# Redesigning a minibinder for a Chloroflexota repressor

The target is a transcriptional repressor from an unclassified Chloroflexota bacterium, possibly just one domain of the protein. Its binding site spans helices and loops, mixing hydrophobic side chains with several glutamates and many arginines.

Target sequence: MGAEAAANPTLAWRDVARLLRERGLRLTPQRRAVVVALSEFEGHVSAARLVERCLERDPDCVPSTVYRTLDLLEELGLVTHSHGADGHEEYHPAPTSPHAHLICRSCGARREANAAELGEFVAHLSREHGFLVDLSHLAVFGLCSRCAEG

Starting minibinder, 63 residues: REKYIEEMRALGVSEEEIEEHMRSLEELIERGELPPSNLLMHMKNYVELQRIFKEEDEREAAQ

This is the structural model for those sequences.
Amino acid sequence: MGAEAAANPTLAWRDVARLLRERGLRLTPQRRAVVVALSEFEGHVSAARLVERCLERDPDCVPSTVYRTLDLLEELGLVTHSHGADGHEEYHPAPTSPHAHLICRSCGARREANAAELGEFVAHLSREHGFLVDLSHLAVFGLCSRCAEG
Amino acid sequence: REKYIEEMRALGVSEEEIEEHMRSLEELIERGELPPSNLLMHMKNYVELQRIFKEEDEREAAQ
């Protein structure tokens, strides 16, 4: 189960125009092209592949603009990078991955728990019951620390 | 598919741009980079991005 379901980056992208404006920058056509290209791939994609994609649509695309845009998006917290299996840098949108909700029955406070935080629980259910947990539809009801303390 | 095209037209996206995006998604599927089952989700994501871009253009014009 090492494959991550691709996050849906659309919600993260709603903030891109605002975050750029906060730094005195604009969503230029070149930056928009990179955002679109990122949204087309499922999961991780290399910067080289993104450059290829942009060139396929516009032969006048400047590769350095793609790299600078990726750096900017990472600075804004909208993408992250890692080394891929071949050692090249790969990019993906910041996690909007499925997550479970933790709900306080007393005050109604809500928290989110991701796959890493629930990994042992999910693995146990798979191993002991053959059950594949759907995190996006998982809600856990209990008491938050404030309410538990009284 | 027709719903996606109608939404794109309402946003003012050209027919050529719509076809180019559809072709690009089909190419990704052929290369194994996009699961065919996710095609509709990616079409909807593109519509949302175009909506975001249009709203930003309108905001800038109003300034």

Every structure and every effect on binding described here comes from computation, not experiment. Each design is compared with the parent sequence, the best one so far. Replacements are always in the binder, and three-letter names refer to target residues unless marked as the binder's.

## Phenylalanine 53 to glutamine

Q: Phenylalanine 53, in helix 3, rests against Leu27, Arg32 and Val36. Would glutamine make binding weaker or stronger?

A: Far weaker, the prediction says, and no reliable pose emerges. A polar amide probably cannot replace the ring on this largely greasy surface. Phenylalanine stays.

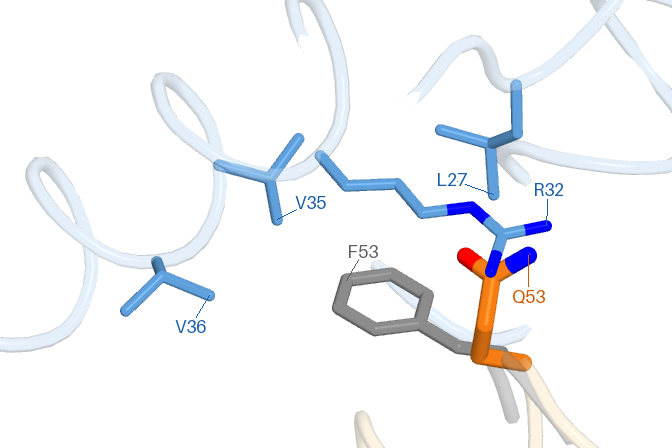
Phenylalanine 53 (gray) to glutamine (orange), overlaid on the earlier pose, with target Leu27, Arg32, Val35 and Val36 in blue. Here and below, any dashes link polar atoms that lie close in one sampled model; some don't hold up in repeat predictions, and the text doesn't count them.

## Proline 35 to arginine

Q: Proline 35, in the loop between helices 2 and 3, touches Glu42. What is the verdict on arginine?

A: Beneficial, as modelled. Position 35 gains a backbone hydrogen bond to Glu42, and binder Leu34 and Asn38 settle against that glutamate, though binder His42 loses its bond to it. Removing proline may let the loop fit better. This becomes the parent sequence.

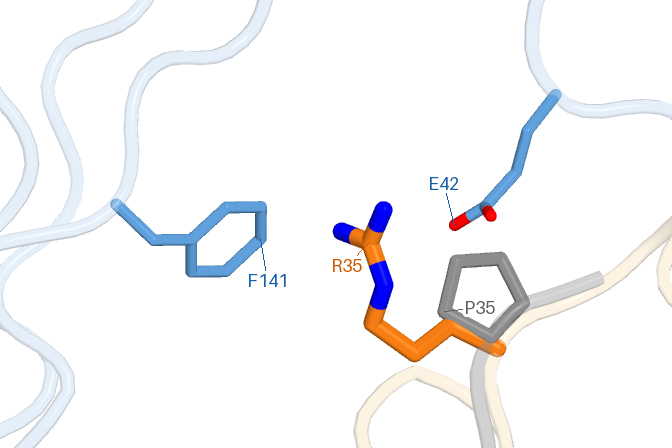
Proline 35 to arginine near target Glu42 and Phe141, with the old binder overlaid on the new pose.

## Glutamate 27 to aspartate

Q: Glutamate 27, in helix 2, forms a salt bridge with Arg53 and lies near the like-charged Glu56. Does the aspartate design bind more tightly?

A: No, it is predicted to bind less tightly. The bridge survives and the close approach to Glu56 disappears, so the contacts do not explain the loss. Glutamate stays.

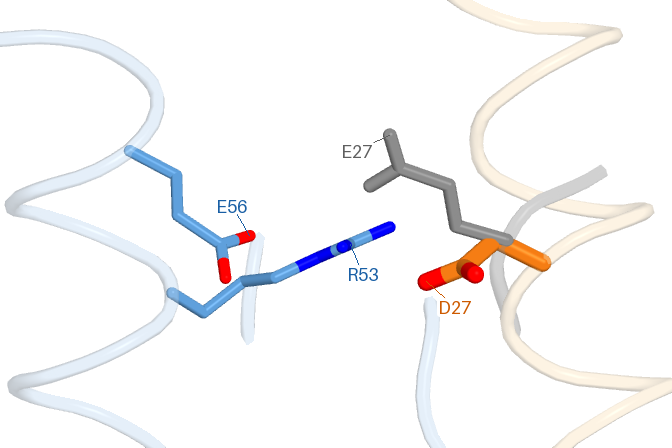
Glutamate 27 to aspartate, with target Arg53 and Glu56.

## Glutamate 33 to proline

Q: Glutamate 33, in the loop, lies against Phe41 and pairs with Arg49. Is proline likely to gain or lose affinity?

A: A large loss is expected. Proline still touches Phe41 but cannot form the salt bridge, and its rigid ring may also strain the loop. The replacement is dropped.

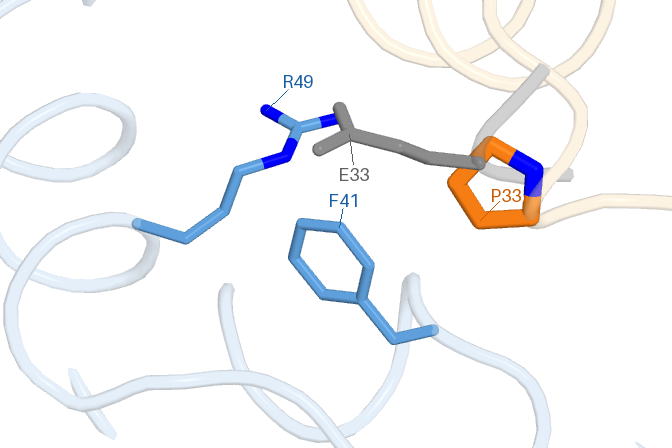
Glutamate 33 to proline, with target Phe41 and Arg49.

## Methionine 41 to histidine

Q: Methionine 41, in helix 3, only grazes Glu42. Would histidine weaken binding or strengthen it?

A: Probably neither; the predictions are roughly equal. Histidine just brushes Asn8, suggesting a peripheral position. Methionine is retained.

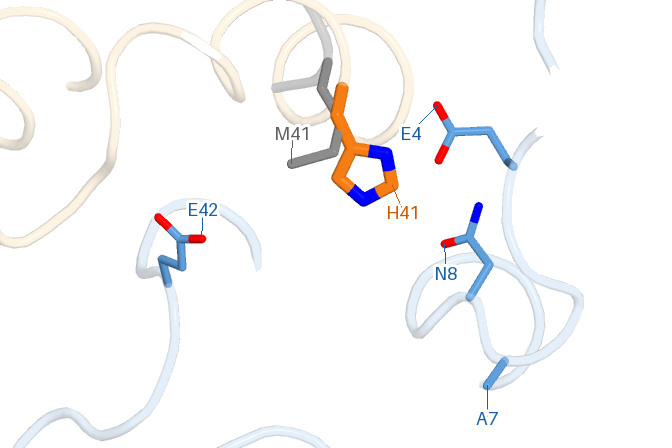
Methionine 41 to histidine, with target Glu4, Ala7, Asn8 and Glu42.

## Asparagine 38 to tyrosine

Q: Asparagine 38, in the loop, touches Glu42 and hydrogen bonds to it. How does tyrosine fare?

A: It is computed to be detrimental. The ring keeps the contact without the hydrogen bond, and binder Leu34 loses touch with Glu42. The small amide seems to fit better, and it stays.

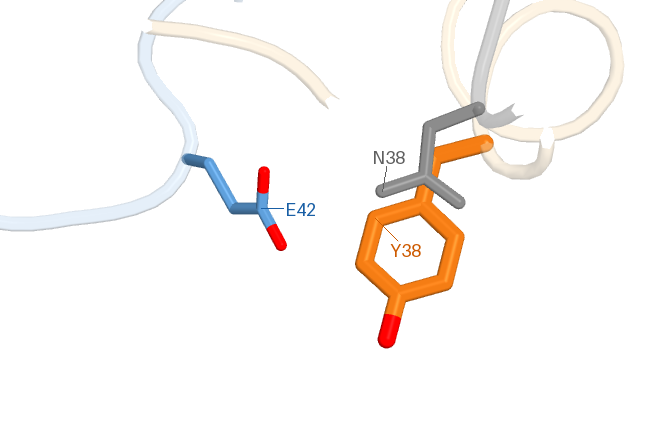
Asparagine 38 to tyrosine beside target Glu42.

## Glutamate 33 to arginine and leucine 49 to tyrosine

Q: Glutamate 33 meets Phe41 and Arg49, while leucine 49, in helix 3, nestles against Trp13, Val35 and Val36. Do arginine and tyrosine tighten binding?

A: No, predicted binding is far weaker, with no dependable pose. Arginine could repel Arg49 and tyrosine could crowd the hydrophobic patch, but their effects cannot be separated. Neither is kept.

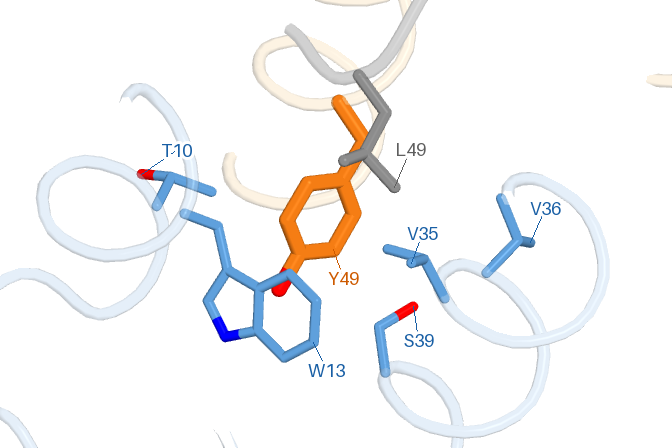
Leucine 49 to tyrosine, with target Trp13, Val35 and Val36.

## Glutamate 27 to arginine and isoleucine 52 to leucine

Q: Glutamate 27 pairs with Arg53, and isoleucine 52, in helix 3, leans on Trp13 and Arg14. Should arginine and leucine raise or lower affinity?

A: Likely neither; modelled affinity holds. Leucine keeps both contacts, while arginine trades the salt bridge for a like-charge encounter with Arg53. That bridge may be dispensable, unless leucine compensates. The parent sequence stands.

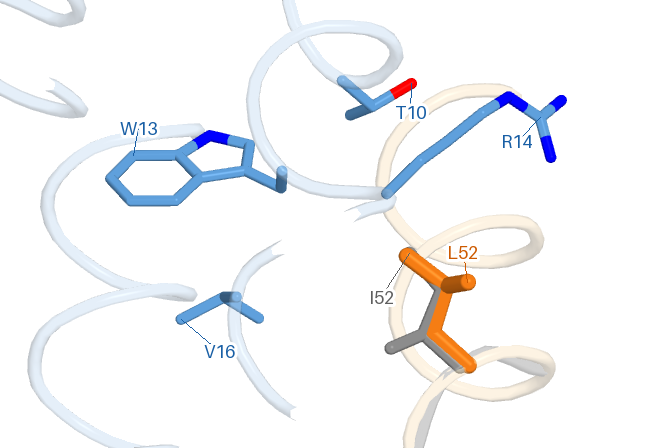
Isoleucine 52 to leucine, with target Trp13 and Arg14.

## Glutamate 48 to leucine

Q: Glutamate 48, in helix 3, scarcely reaches Thr10. Would leucine give weaker or stronger binding?

A: Weaker, by prediction. Leucine sits more closely on Thr10, but binder Ile52 loses contact with Trp13, possibly a poor exchange. Glutamate remains.

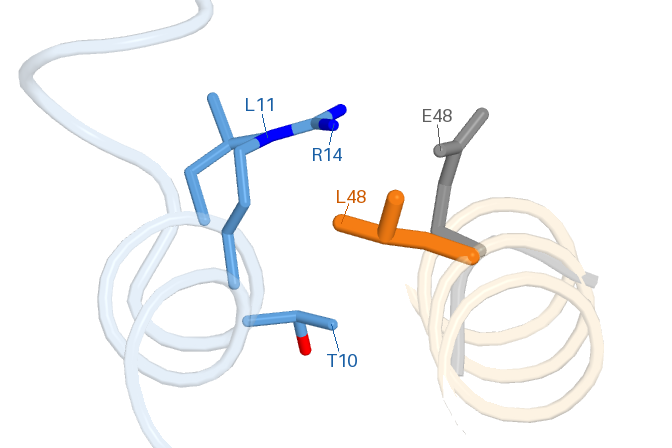
Glutamate 48 to leucine, with target Thr10, Leu11 and Arg14.

## Glutamate 20 to aspartate

Q: Glutamate 20, in helix 2, makes glancing contact with Arg57. What is the verdict on aspartate?

A: Neutral, as computed. Aspartate forms a salt bridge with Arg57 but also approaches Glu56, so attraction and repulsion may cancel. It is not adopted.

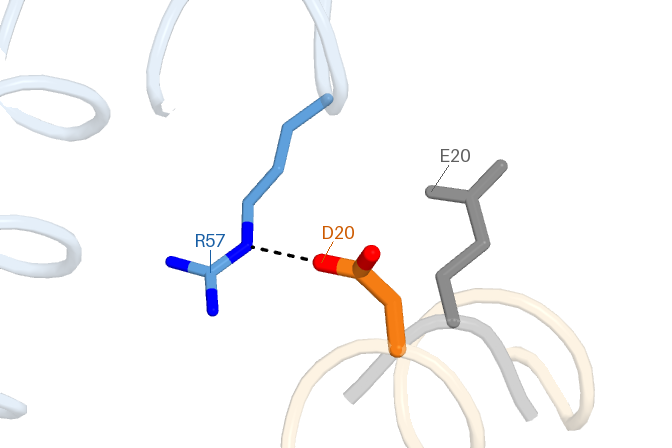
Glutamate 20 to aspartate beside target Arg57.

## Methionine 41 to glutamine and glutamate 56 to aspartate

Q: Methionine 41 skims Glu42, while glutamate 56, further along helix 3, touches Ala17 and pairs with Arg21. Do glutamine and aspartate give tighter binding?

A: No, looser binding is predicted. Glutamine grazes Ala7, and aspartate keeps both partners while adding a bridge to Arg32. In the loop, binder Leu34 and Asn38 lose packing against Glu42 as binder Arg35 gains it. The contacts give no clear cause, and both replacements are dropped.

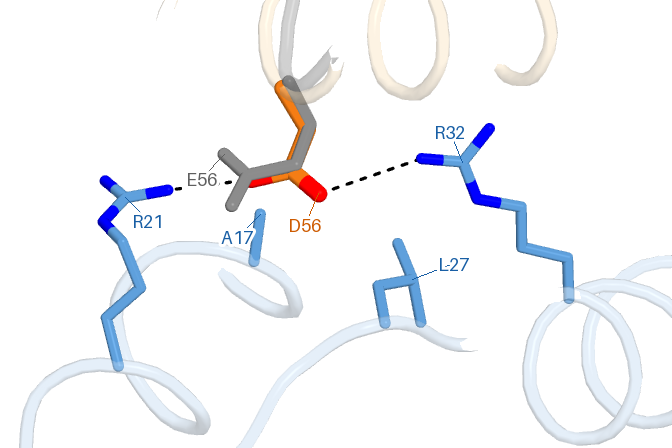
Glutamate 56 to aspartate, with target Ala17, Arg21 and Arg32.

## Serine 24 to glutamate and leucine 28 to methionine

Q: In helix 2, serine 24 hydrogen bonds to Glu40, Arg53 and Arg57, and leucine 28 contacts Glu40, Phe41 and Arg53. Will glutamate and methionine gain or lose affinity?

A: They are expected to lose it. Methionine keeps leucine's partners, and glutamate bridges both arginines but sits near Glu40. Binder Glu27 also loses its bridge to Arg53. Crowded negative charge may hurt, though neither replacement is tested alone. The parent sequence is unchanged.

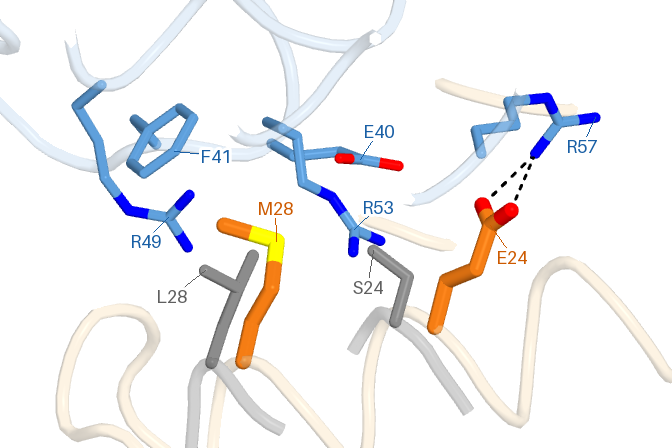
Serine 24 to glutamate and leucine 28 to methionine, with target Glu40, Phe41, Arg53 and Arg57.

## Glutamate 56 to lysine

Q: Glutamate 56 lies on Ala17 and pairs with Arg21. Would lysine weaken binding or strengthen it?

A: Weaken it greatly, according to the model. Lysine touches Ala17 and Leu27, but the salt bridge is gone. A positive charge probably suits this arginine-rich area poorly, and glutamate stays.

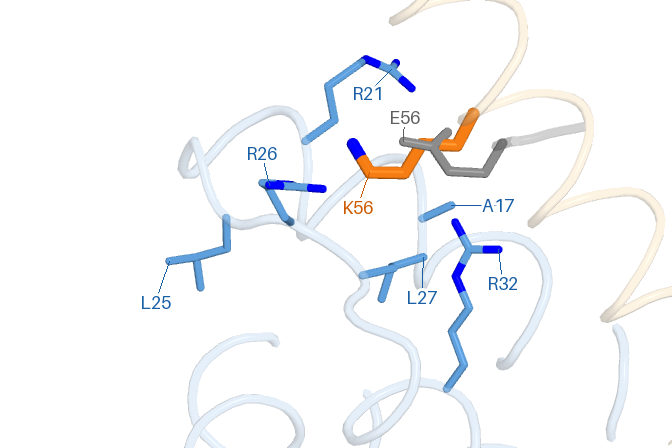
Glutamate 56 to lysine, with target Ala17, Arg21, Leu27 and Arg32.

## Histidine 42 to lysine and glutamate 60 to arginine

Q: In helix 3, histidine 42 touches Glu40 and hydrogen bonds to the Ser39 backbone, while glutamate 60 pairs with Arg26. How do lysine and arginine fare?

A: The pair is predicted to be beneficial. Lysine bonds to the backbones of both Ser39 and Phe41, while arginine rests against Arg26 despite their like charges. The added backbone bond may outweigh the lost bridge, but neither replacement can take sole credit. Both enter the parent sequence.

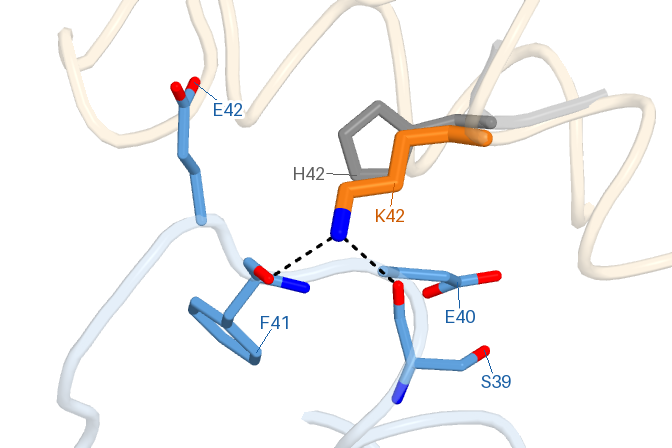
Histidine 42 to lysine, with target Ser39, Glu40, Phe41 and Glu42.

## Glutamate 20 to glutamine

Q: Glutamate 20 now lies against Arg57. Does the glutamine design bind more tightly?

A: No, about as tightly in the prediction. Glutamine keeps that contact and adds a hydrogen bond to the Glu56 backbone, which may merely replace a bond to water. Glutamate is retained.

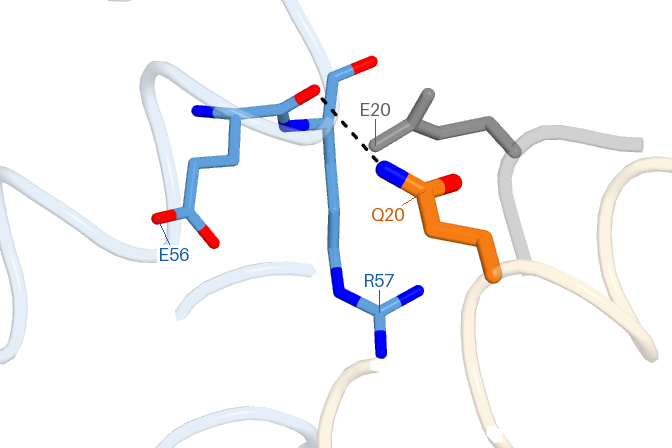
Glutamate 20 to glutamine, with target Glu56 and Arg57.

## Leucine 28 to asparagine

Q: Leucine 28 sits among Glu40, Phe41 and Arg53. Is asparagine likely to gain or lose affinity?

A: A gain is predicted. Asparagine still touches Phe41 and hydrogen bonds to Arg53 and the Glu40 backbone. Binder Glu27 gains a bridge to Arg49, though binder Ser24 loses its bond to Glu40. The amide probably satisfies polar groups that leucine only covers, and it joins the parent sequence.

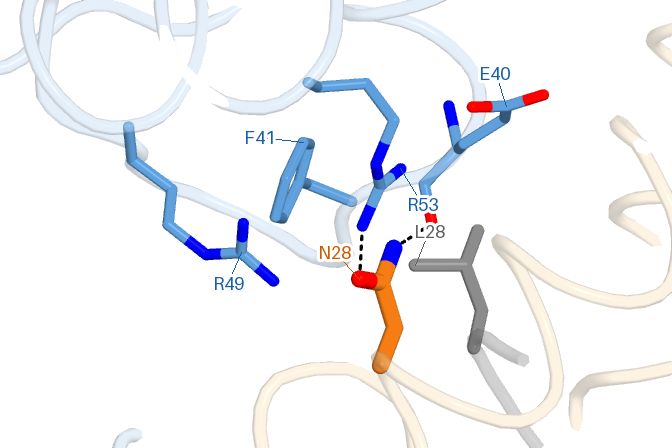
Leucine 28 to asparagine, with target Glu40, Phe41, Arg49 and Arg53.

## Leucine 49 to isoleucine

Q: Leucine 49 now contacts Trp13 and Val35. Would isoleucine make binding weaker or stronger?

A: Probably neither; computed binding is roughly equal. Isoleucine keeps both partners, suggesting that the patch accepts either branching pattern at this size. Leucine stays.

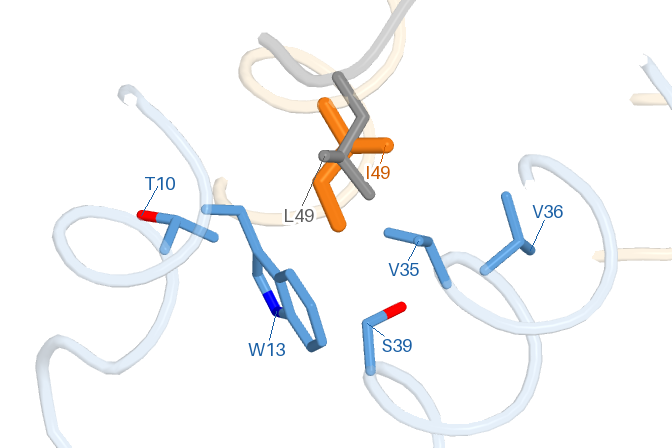
Leucine 49 to isoleucine, with target Trp13, Val35 and Val36.

## Serine 24 to asparagine and arginine 35 to valine

Q: Serine 24 touches Arg53 and bonds to Arg57, while arginine 35 holds Glu42 through packing, a backbone hydrogen bond and a salt bridge. What is the verdict on asparagine and valine?

A: Neutral, as modelled. Asparagine bonds to Glu40 instead of Arg57. Valine loses the bridge but keeps the packing and backbone bond, hinting that charge is secondary at position 35. Neither is carried forward.

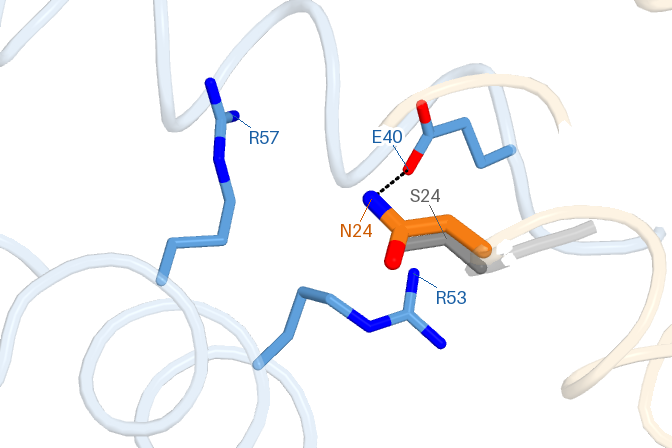
Serine 24 to asparagine, with target Glu40, Arg53 and Arg57.

## Glutamate 27 to aspartate, beside asparagine 28

Q: Glutamate 27 now bridges both Arg49 and Arg53, still near Glu56. Does aspartate tighten binding in this setting?

A: No, predicted binding is about the same. Aspartate keeps all three neighbors, and binder Arg31 gains a bridge to Glu52. The same replacement is harmful in the earlier parent sequence, so its effect apparently depends on its surroundings. Glutamate stays.

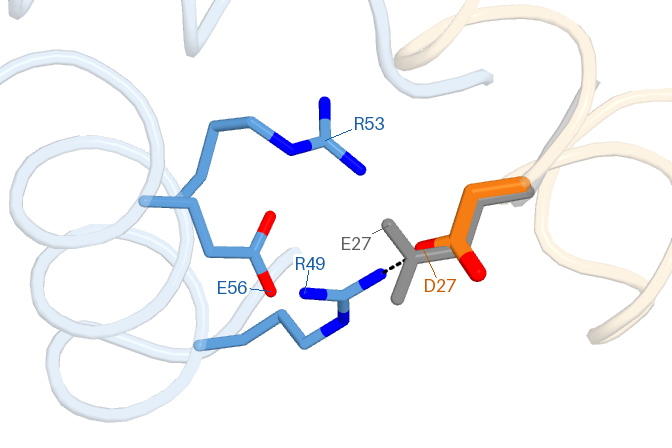
Glutamate 27 to aspartate, with target Arg49, Arg53 and Glu56.

## The resulting design

Best sequence overall: REKYIEEMRALGVSEEEIEEHMRSLEENIERGELRPSNLLMKMKNYVELQRIFKEEDERRAAQ

This design carries proline 35 to arginine, histidine 42 to lysine, glutamate 60 to arginine and leucine 28 to asparagine. Its predicted binding is far better than the starting design's, and its interface is modelled with confidence.

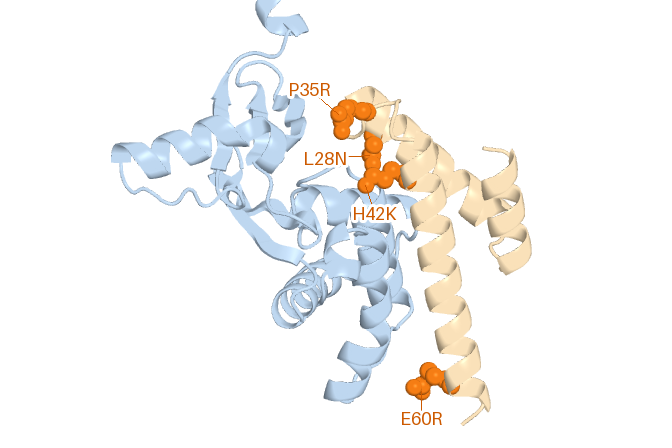
The final complex, with the target pale blue, the binder pale orange and the replaced side chains as orange spheres.

## What this target wants from a binder

Along helix 3, the predictions favor hydrophobic side chains flanked by acids. Phenylalanine at binder position 53 covers Leu27, Arg32 and Val36, and leucine or isoleucine at 49 and 52 meets Trp13. Glutamate at 56 pairs with Arg21, while aspartate at 57, never varied, pairs with Arg32.

Around Ser39 to Glu42, they favor hydrogen bonds, many involving backbone atoms. That means asparagine at binder positions 28 and 38, a residue at 35 whose backbone can bond to Glu42, and lysine at 42, tested only alongside arginine at 60. Glutamate at 33 ties the loop to Arg49. Positions 20 and 41 look more forgiving.

The predictions argue most strongly against glutamine at 53, lysine at 56, proline at 33, and arginine at 33 combined with tyrosine at 49. They also disfavor tyrosine at 38 and leucine at 48. Extra salt bridges are no guarantee of improvement, since several designs that add one are predicted to bind no better, or worse.